Student: A lone proline interrupts a run of acidic residues on this target, a GNAT family protein from the Terrabacteria group.

Target sequence: MEQFKNMKIETLSQHNAEAIANDWHYEGVYSFYDMTEDPEDFEEIISPDLRGDRYFQVVNDDELTGYFCIEPLSARKAEIGLGLKPNLTGQGLGLSFLKLIEHFVLQHQKYQTLVLSVVAFNERAIKVYIKAGYVKVGTEMVASNNSEYEFILMEKNVSRQVDEMNH

Starting minibinder: MKFKSLNMSKEEAKKYLDEVVDEYGPKITDPKDKKKFYFDFSQYVKEFKDEEVASYARRALARLRKAFGLPKYSKRF

Co-folded model of the target and the binder:
Amino acid sequence: MEQFKNMKIETLSQHNAEAIANDWHYEGVYSFYDMTEDPEDFEEIISPDLRGDRYFQVVNDDELTGYFCIEPLSARKAEIGLGLKPNLTGQGLGLSFLKLIEHFVLQHQKYQTLVLSVVAFNERAIKVYIKAGYVKVGTEMVASNNSEYEFILMEKNVSRQVDEMNH
Amino acid sequence: MKFKSLNMSKEEAKKYLDEVVDEYGPKITDPKDKKKFYFDFSQYVKEFKDEEVASYARRALARLRKAFGLPKYSKRF
């Protein structure tokens, strides 16, 4: 976890929300994740009333490195969304970033089950989620980026990690 | 449910979009019906050509998603 040694997690600021929405651009097929290509996500992250207090920024040594959001689905279940700064992707940081989010949920949130959805072509992310202990629970065809995409729904019961954290 | 035709003023469209979220949405309680209503609304909101109304419609869609407790299909890179 040296990449997150001096990390701080805090509510996503308007400044950083606008930077992520306007300036974060991914290469190749991963440009699917550019918020400039996704008007619905763009509108949500830049609008304080829609974003609320469910979006978080990860800052390491005053540098924005990533963000995540926690969207309630039920009393004990939430969907998470996450993103690493584009220049930090493809460097093997996905698993440690995801574990950082899970730790935050265990320490600061009430959710026992986390849900991820991932577009089926993103094999890199799917491998990270499987390695982190998520299991596929379904698929859905979802309208995104002016088309339809197959999304894989994955779940993990994070409350079972308490024993591991106590060692 | 069939949504209103797009032959509306900007103000009529915004008022109708609020009505969908605030009046029709709460009447839907079955989870399968919520998913279908949300999907149908998501297709409807894409038909607005005026950017002011389209932006408002995307905000209404997000409000409905949150009210229904449905996933946003989060992004990962």

How do they meet?

Tutor: The binder's third helix lies against that proline, P39, and the target's nearby glutamates, while its tail loop reaches the target's strands. Every structure and binding effect here is a computational prediction, not a measurement. Each trial mutates the parent, meaning the best design so far.

Student: What does R59->A do?

Tutor: It is predicted to be harmful, so the parent stays. In helix 3, R59 forms a salt bridge with target D49, hydrogen-bonds to S47 and rests against E43 and L50. Alanine lacks that reach and charge, though the mutant's placement is too uncertain to describe its contacts.

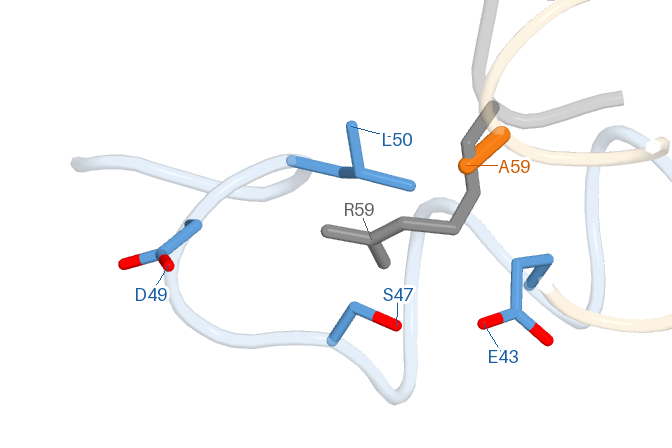
R59->A near target E43, S47, D49 and L50, with the old side chain gray, the new one orange and target residues blue. Here and below, any dashes link polar atoms that lie close in one sampled model; some don't hold up in repeat predictions, and the text doesn't count them.

Student: And F39->N, in helix 2?

Tutor: It outperforms the parent in silico and is kept. The phenylalanine only grazes target E148, and the asparagine has no stable contact at this stage, so the contacts don't explain the gain.

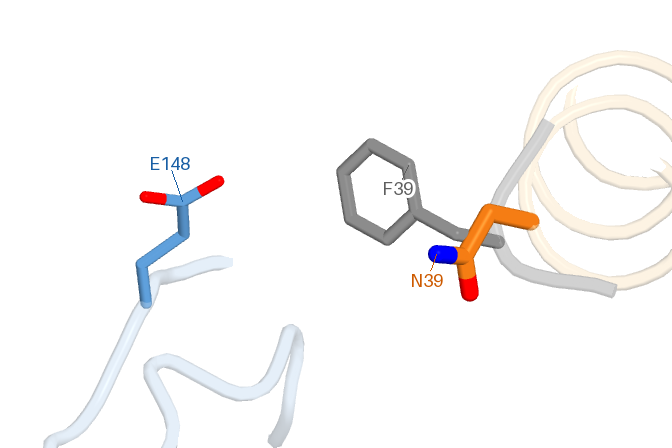
F39->N beside target E148.

Student: What about R58->Y + K72->L + K75->R?

Tutor: The set is predicted to be harmless but no better, and isn't adopted. In helix 3, Y58 still lies against target P39, E40 and E43, without arginine's salt bridge. In the tail, L72 loses a hydrogen bond to target Y55, while R75 adds a salt bridge to D41. Losses and gains may cancel.

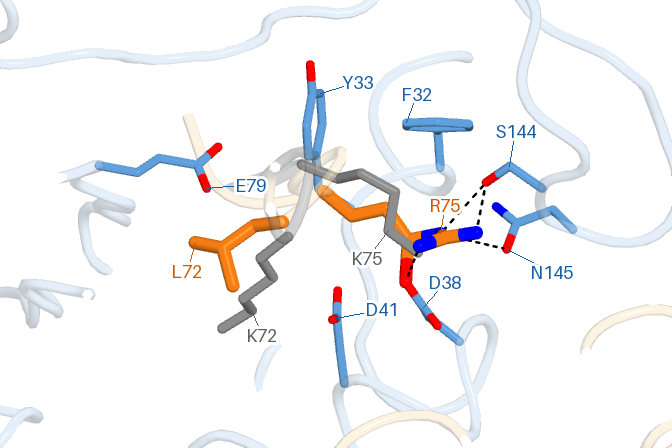
K75->R and K72->L among target F32, Y33, D38, D41 and E79.

Student: How does E47->K + A62->W + S74->R fare?

Tutor: The modelled interaction gets much stronger, and all three carry forward. In the tail, S74 holds target E79 and S117 through its backbone alone. R74 keeps those bonds, adds salt bridges to E44 and E71, and hydrogen-bonds to Y55. In helix 3, position 62 trades target L50 for E40, while position 47 in helix 2 has no lasting contact either way. A long cation reaching two acids is the likeliest explanation, but it isn't tested alone.

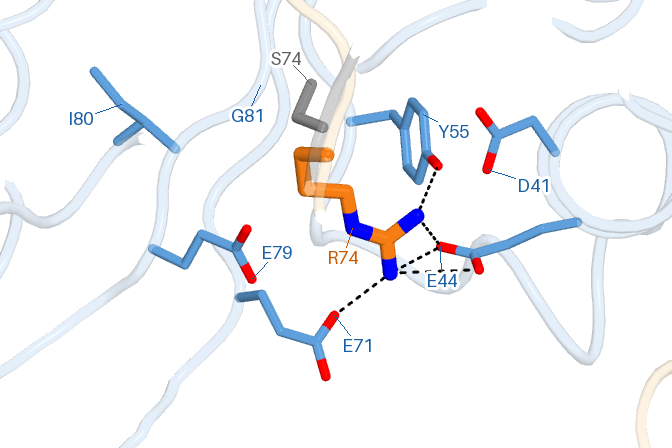
S74->R with target E44, Y55, E71 and E79.

Student: Then V45->Y + R74->Y + R76->S?

Tutor: That design underperforms in silico and is dropped. The binder shifts, and position 45 in helix 2 moves from target P39 to E40. Y74 hydrogen-bonds to target E44 and E71 but cannot pair with their charges. Further along the tail, S76 loses arginine's salt bridge to target E79. Weaker charge pairing may matter, though no single mutation can be blamed.

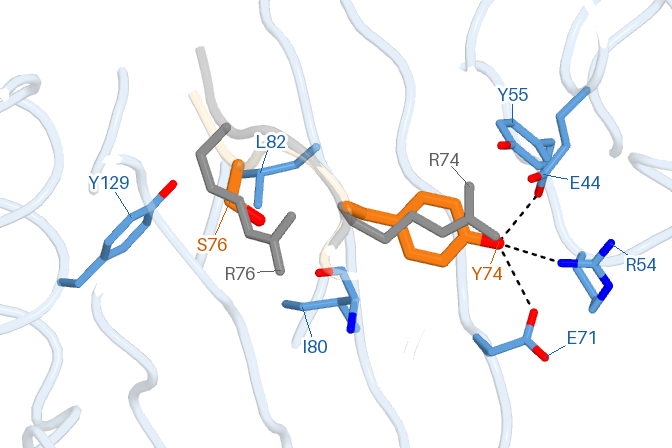
R74->Y and R76->S near target E44, E71, I80, L82 and Y129.

Student: What happens with V45->I + R58->V?

Tutor: The pair is predicted to diminish binding greatly, so the parent stands. I45 loses valine's contact with target P39. V58 still touches P39 and E43, but gives up the E43 salt bridge and the contact with F42. Either mutation could be responsible.

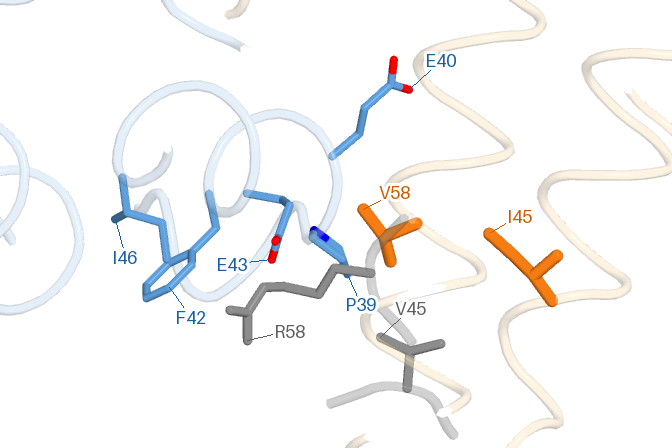
R58->V and V45->I beside target P39, E40, F42 and E43.

Student: And R74->E + R76->Y?

Tutor: By the model, this design is far less likely to bind, and it is discarded. E74 loses the salt bridges to target E44 and E71, plausibly because those acids now repel it. Y76 leaves arginine's place around target L82 and Y129 for Y26 and Y33, and the binder shifts.

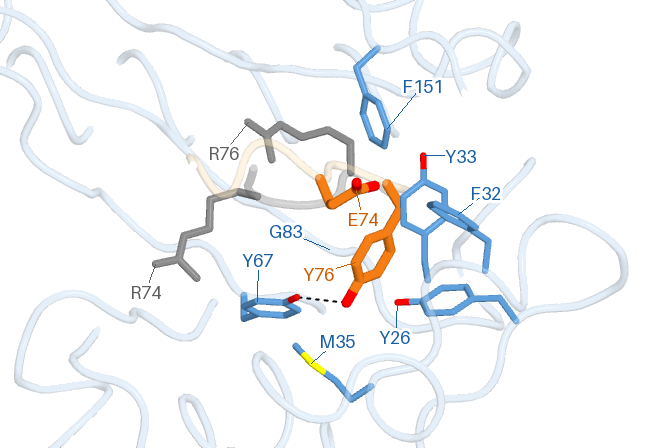
R76->Y and R74->E with target Y26, F32, Y33 and F151.

Student: What comes of N39->I + P71->M?

Tutor: The modelled interaction gets much weaker, so neither stays. In the current parent, binder N39 sits against target N146 and hydrogen-bonds to the backbone of S147. Isoleucine's side chain cannot make that bond and merely brushes A143. In the tail, position 71 exchanges target E140 for E79, V115 and L153. The lost hydrogen bond is a plausible cause, but removing proline may also loosen the loop.

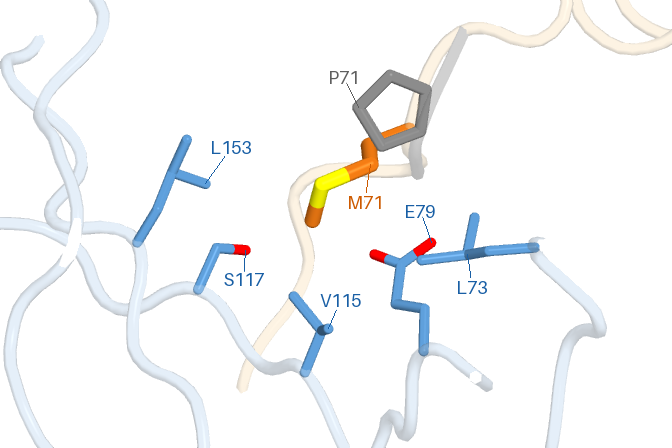
P71->M near target E79, V115 and L153, with the old binder laid onto the new pose.

Student: How about K35->V + K46->R + R76->S?

Tutor: Together they are predicted to boost binding, making a new parent. In helix 2, V35 touches target E148 without lysine's salt bridge, and R46 preserves the pairing with E37. S76 gives up arginine's salt bridge to target E79 but stays against L82 and Y129, and bonds backbone to backbone with S117. Binder K75 gains a similar bond with target L82. A small residue may let the tail settle along the strands, although the same mutation belonged to an earlier losing set.

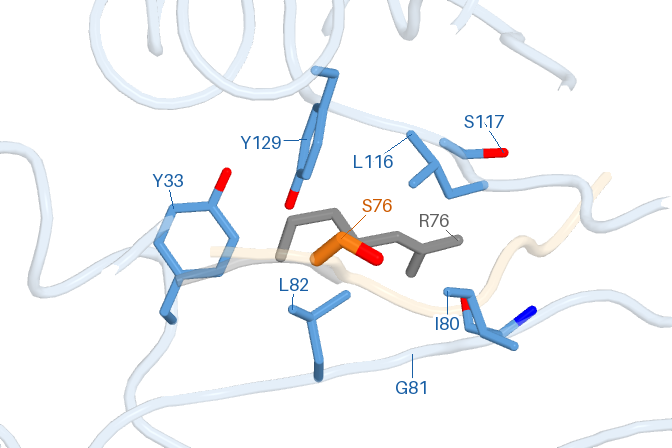
R76->S among target Y33, I80, L82, S117 and Y129.

Student: What does N39->D do?

Tutor: It is predicted to be very harmful, and asparagine stays. D39 loses the contact with target N146 and the bond to the S147 backbone, only skimming A143. Aspartate has nearly the same shape, so the site probably prefers a neutral amide that can donate a hydrogen bond. Target E148 may also repel the added charge.

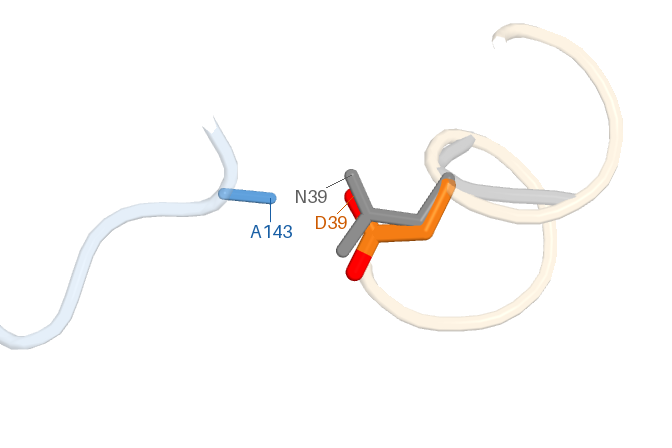
N39->D near target A143, with the old binder laid onto the new pose.

Student: And S42->P + R58->L + F77->V?

Tutor: This set underperforms badly in silico and is rejected. L58 loses the salt bridge to target E43, and the binder shifts. At the tail's tip, V77 touches target Y26 and Y33 instead of G83. Binder S42 hardly meets the target, but proline there could distort helix 2, which would fit binder Y38 losing its hydrogen bond to target E40. These effects can't be separated.

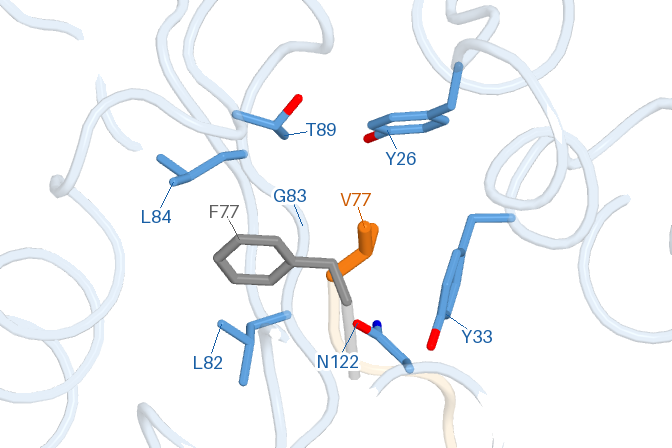
F77->V with target Y26, Y33, L82, G83 and L84.

Student: What about S76->R by itself?

Tutor: The modelled interaction gets weaker, so serine remains. Arginine lies against target G81 and L82 but lacks serine's hydrogen bonds to Y33, I80 and S117. Binder K75 also loses its backbone bond to L82. This isolates a preference for serine in this parent, perhaps because it lets the backbones approach more closely.

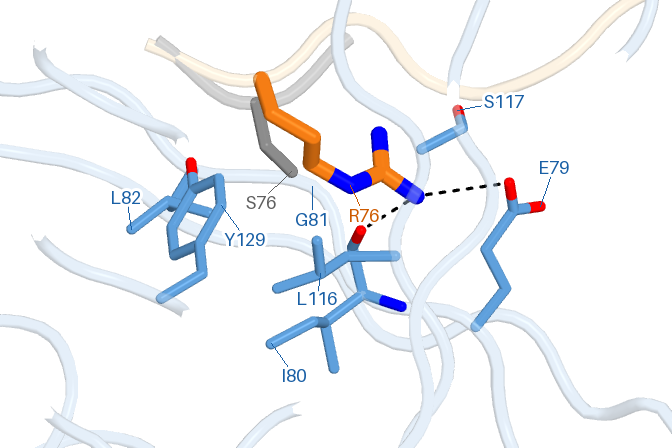
S76->R near target I80, G81, L82, S117 and Y129.

Student: How does R59->K compare?

Tutor: Predicted binding is essentially unchanged, and the parent keeps arginine. Lysine holds the salt bridge to target E43 while losing S47, D49 and L50. Given the earlier alanine result, a long positive side chain seems to matter more than those extra contacts.

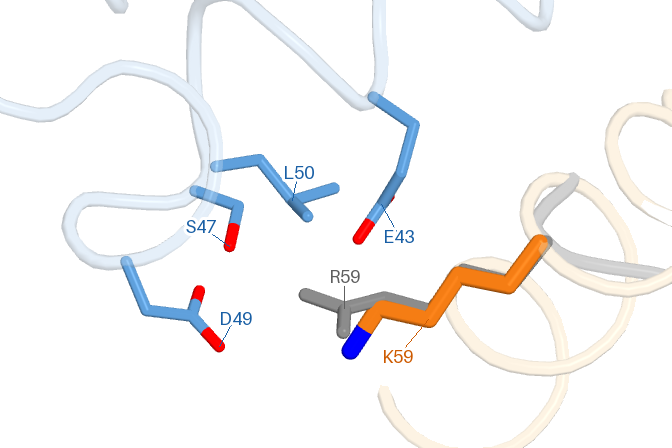
R59->K beside target E43, S47, D49 and L50.

Student: Then S42->V + R58->M + K75->I?

Tutor: The model makes this design much less likely to bind, so it is set aside. The binder shifts, and V42 meets target A143. M58 cannot form the salt bridge to target E43. I75 loses lysine's salt bridge to target D38 and hydrogen bond to N145, turning toward L116 and Y129. Removing positive charges opposite such an acidic surface is probably costly, though each mutation's share is unknown.

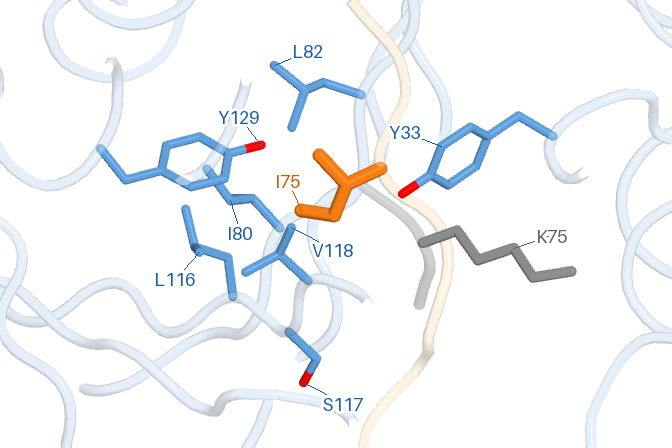
K75->I among target Y33, L82, L116, S117 and Y129.

Student: And R46->K + W62->A?

Tutor: The pair is predicted to be helpful and is kept, restoring both starting residues. K46 pairs with target E37 and touches P39, as arginine does, and A62 meets E40, as tryptophan does. Binder F77 trades target G83 for N122. Such similar contacts don't explain the gain, but tryptophan's bulk appears unnecessary.

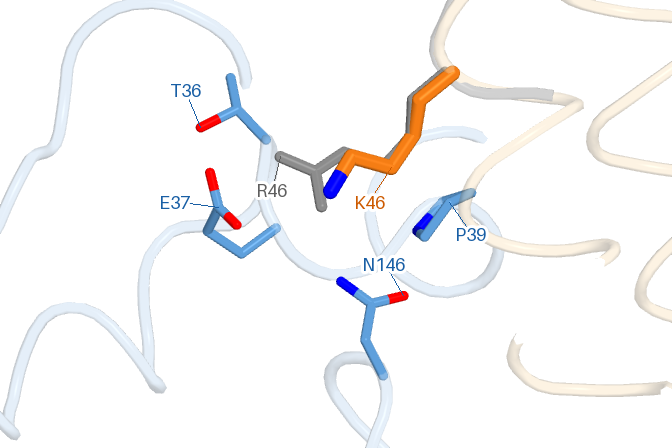
R46->K near target T36, E37, P39 and N146.

Student: Which design is best overall?

Tutor: That one, which carries K35->V + F39->N + E47->K + S74->R + R76->S. It far outperforms the start in silico, and its interface is predicted with confidence.

Final sequence: MKFKSLNMSKEEAKKYLDEVVDEYGPKITDPKDKVKFYNDFSQYVKKFKDEEVASYARRALARLRKAFGLPKYRKSF

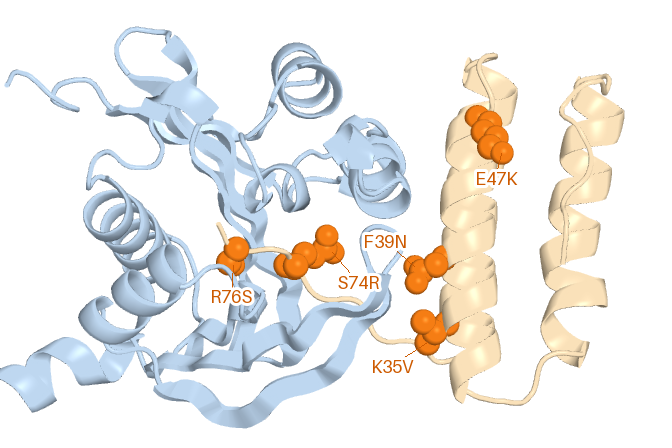
The final complex, with the target pale blue, the binder pale orange and side chains that differ from the start as orange spheres.

Student: So what does this target want from a binder?

Tutor: The predictions favor long, positive side chains facing its acids: binder R74 at target E44 and E71, K72 and K75 at D38 and D41, R58 and R59 at E43, and K46 at E37. Lysine also serves at 59.

They also favor a neutral amide at binder position 39, reaching the target's S147 backbone, and a small serine at 76, where the tail hydrogen-bonds along the strands. Aromatic residues flank that stretch in the final model, with binder Y73 against target V142 and L153, and F77 among Y26, Y30 and Y33.

On the binder, they argue against aspartate at 39, alanine at 59 and a return to arginine at 76. With less certainty, because the mutations came in combinations, they discourage tyrosine or glutamate at 74, isoleucine at 39 or 75, proline within helix 2, and aliphatic residues at 58, where tyrosine was tolerated in one set.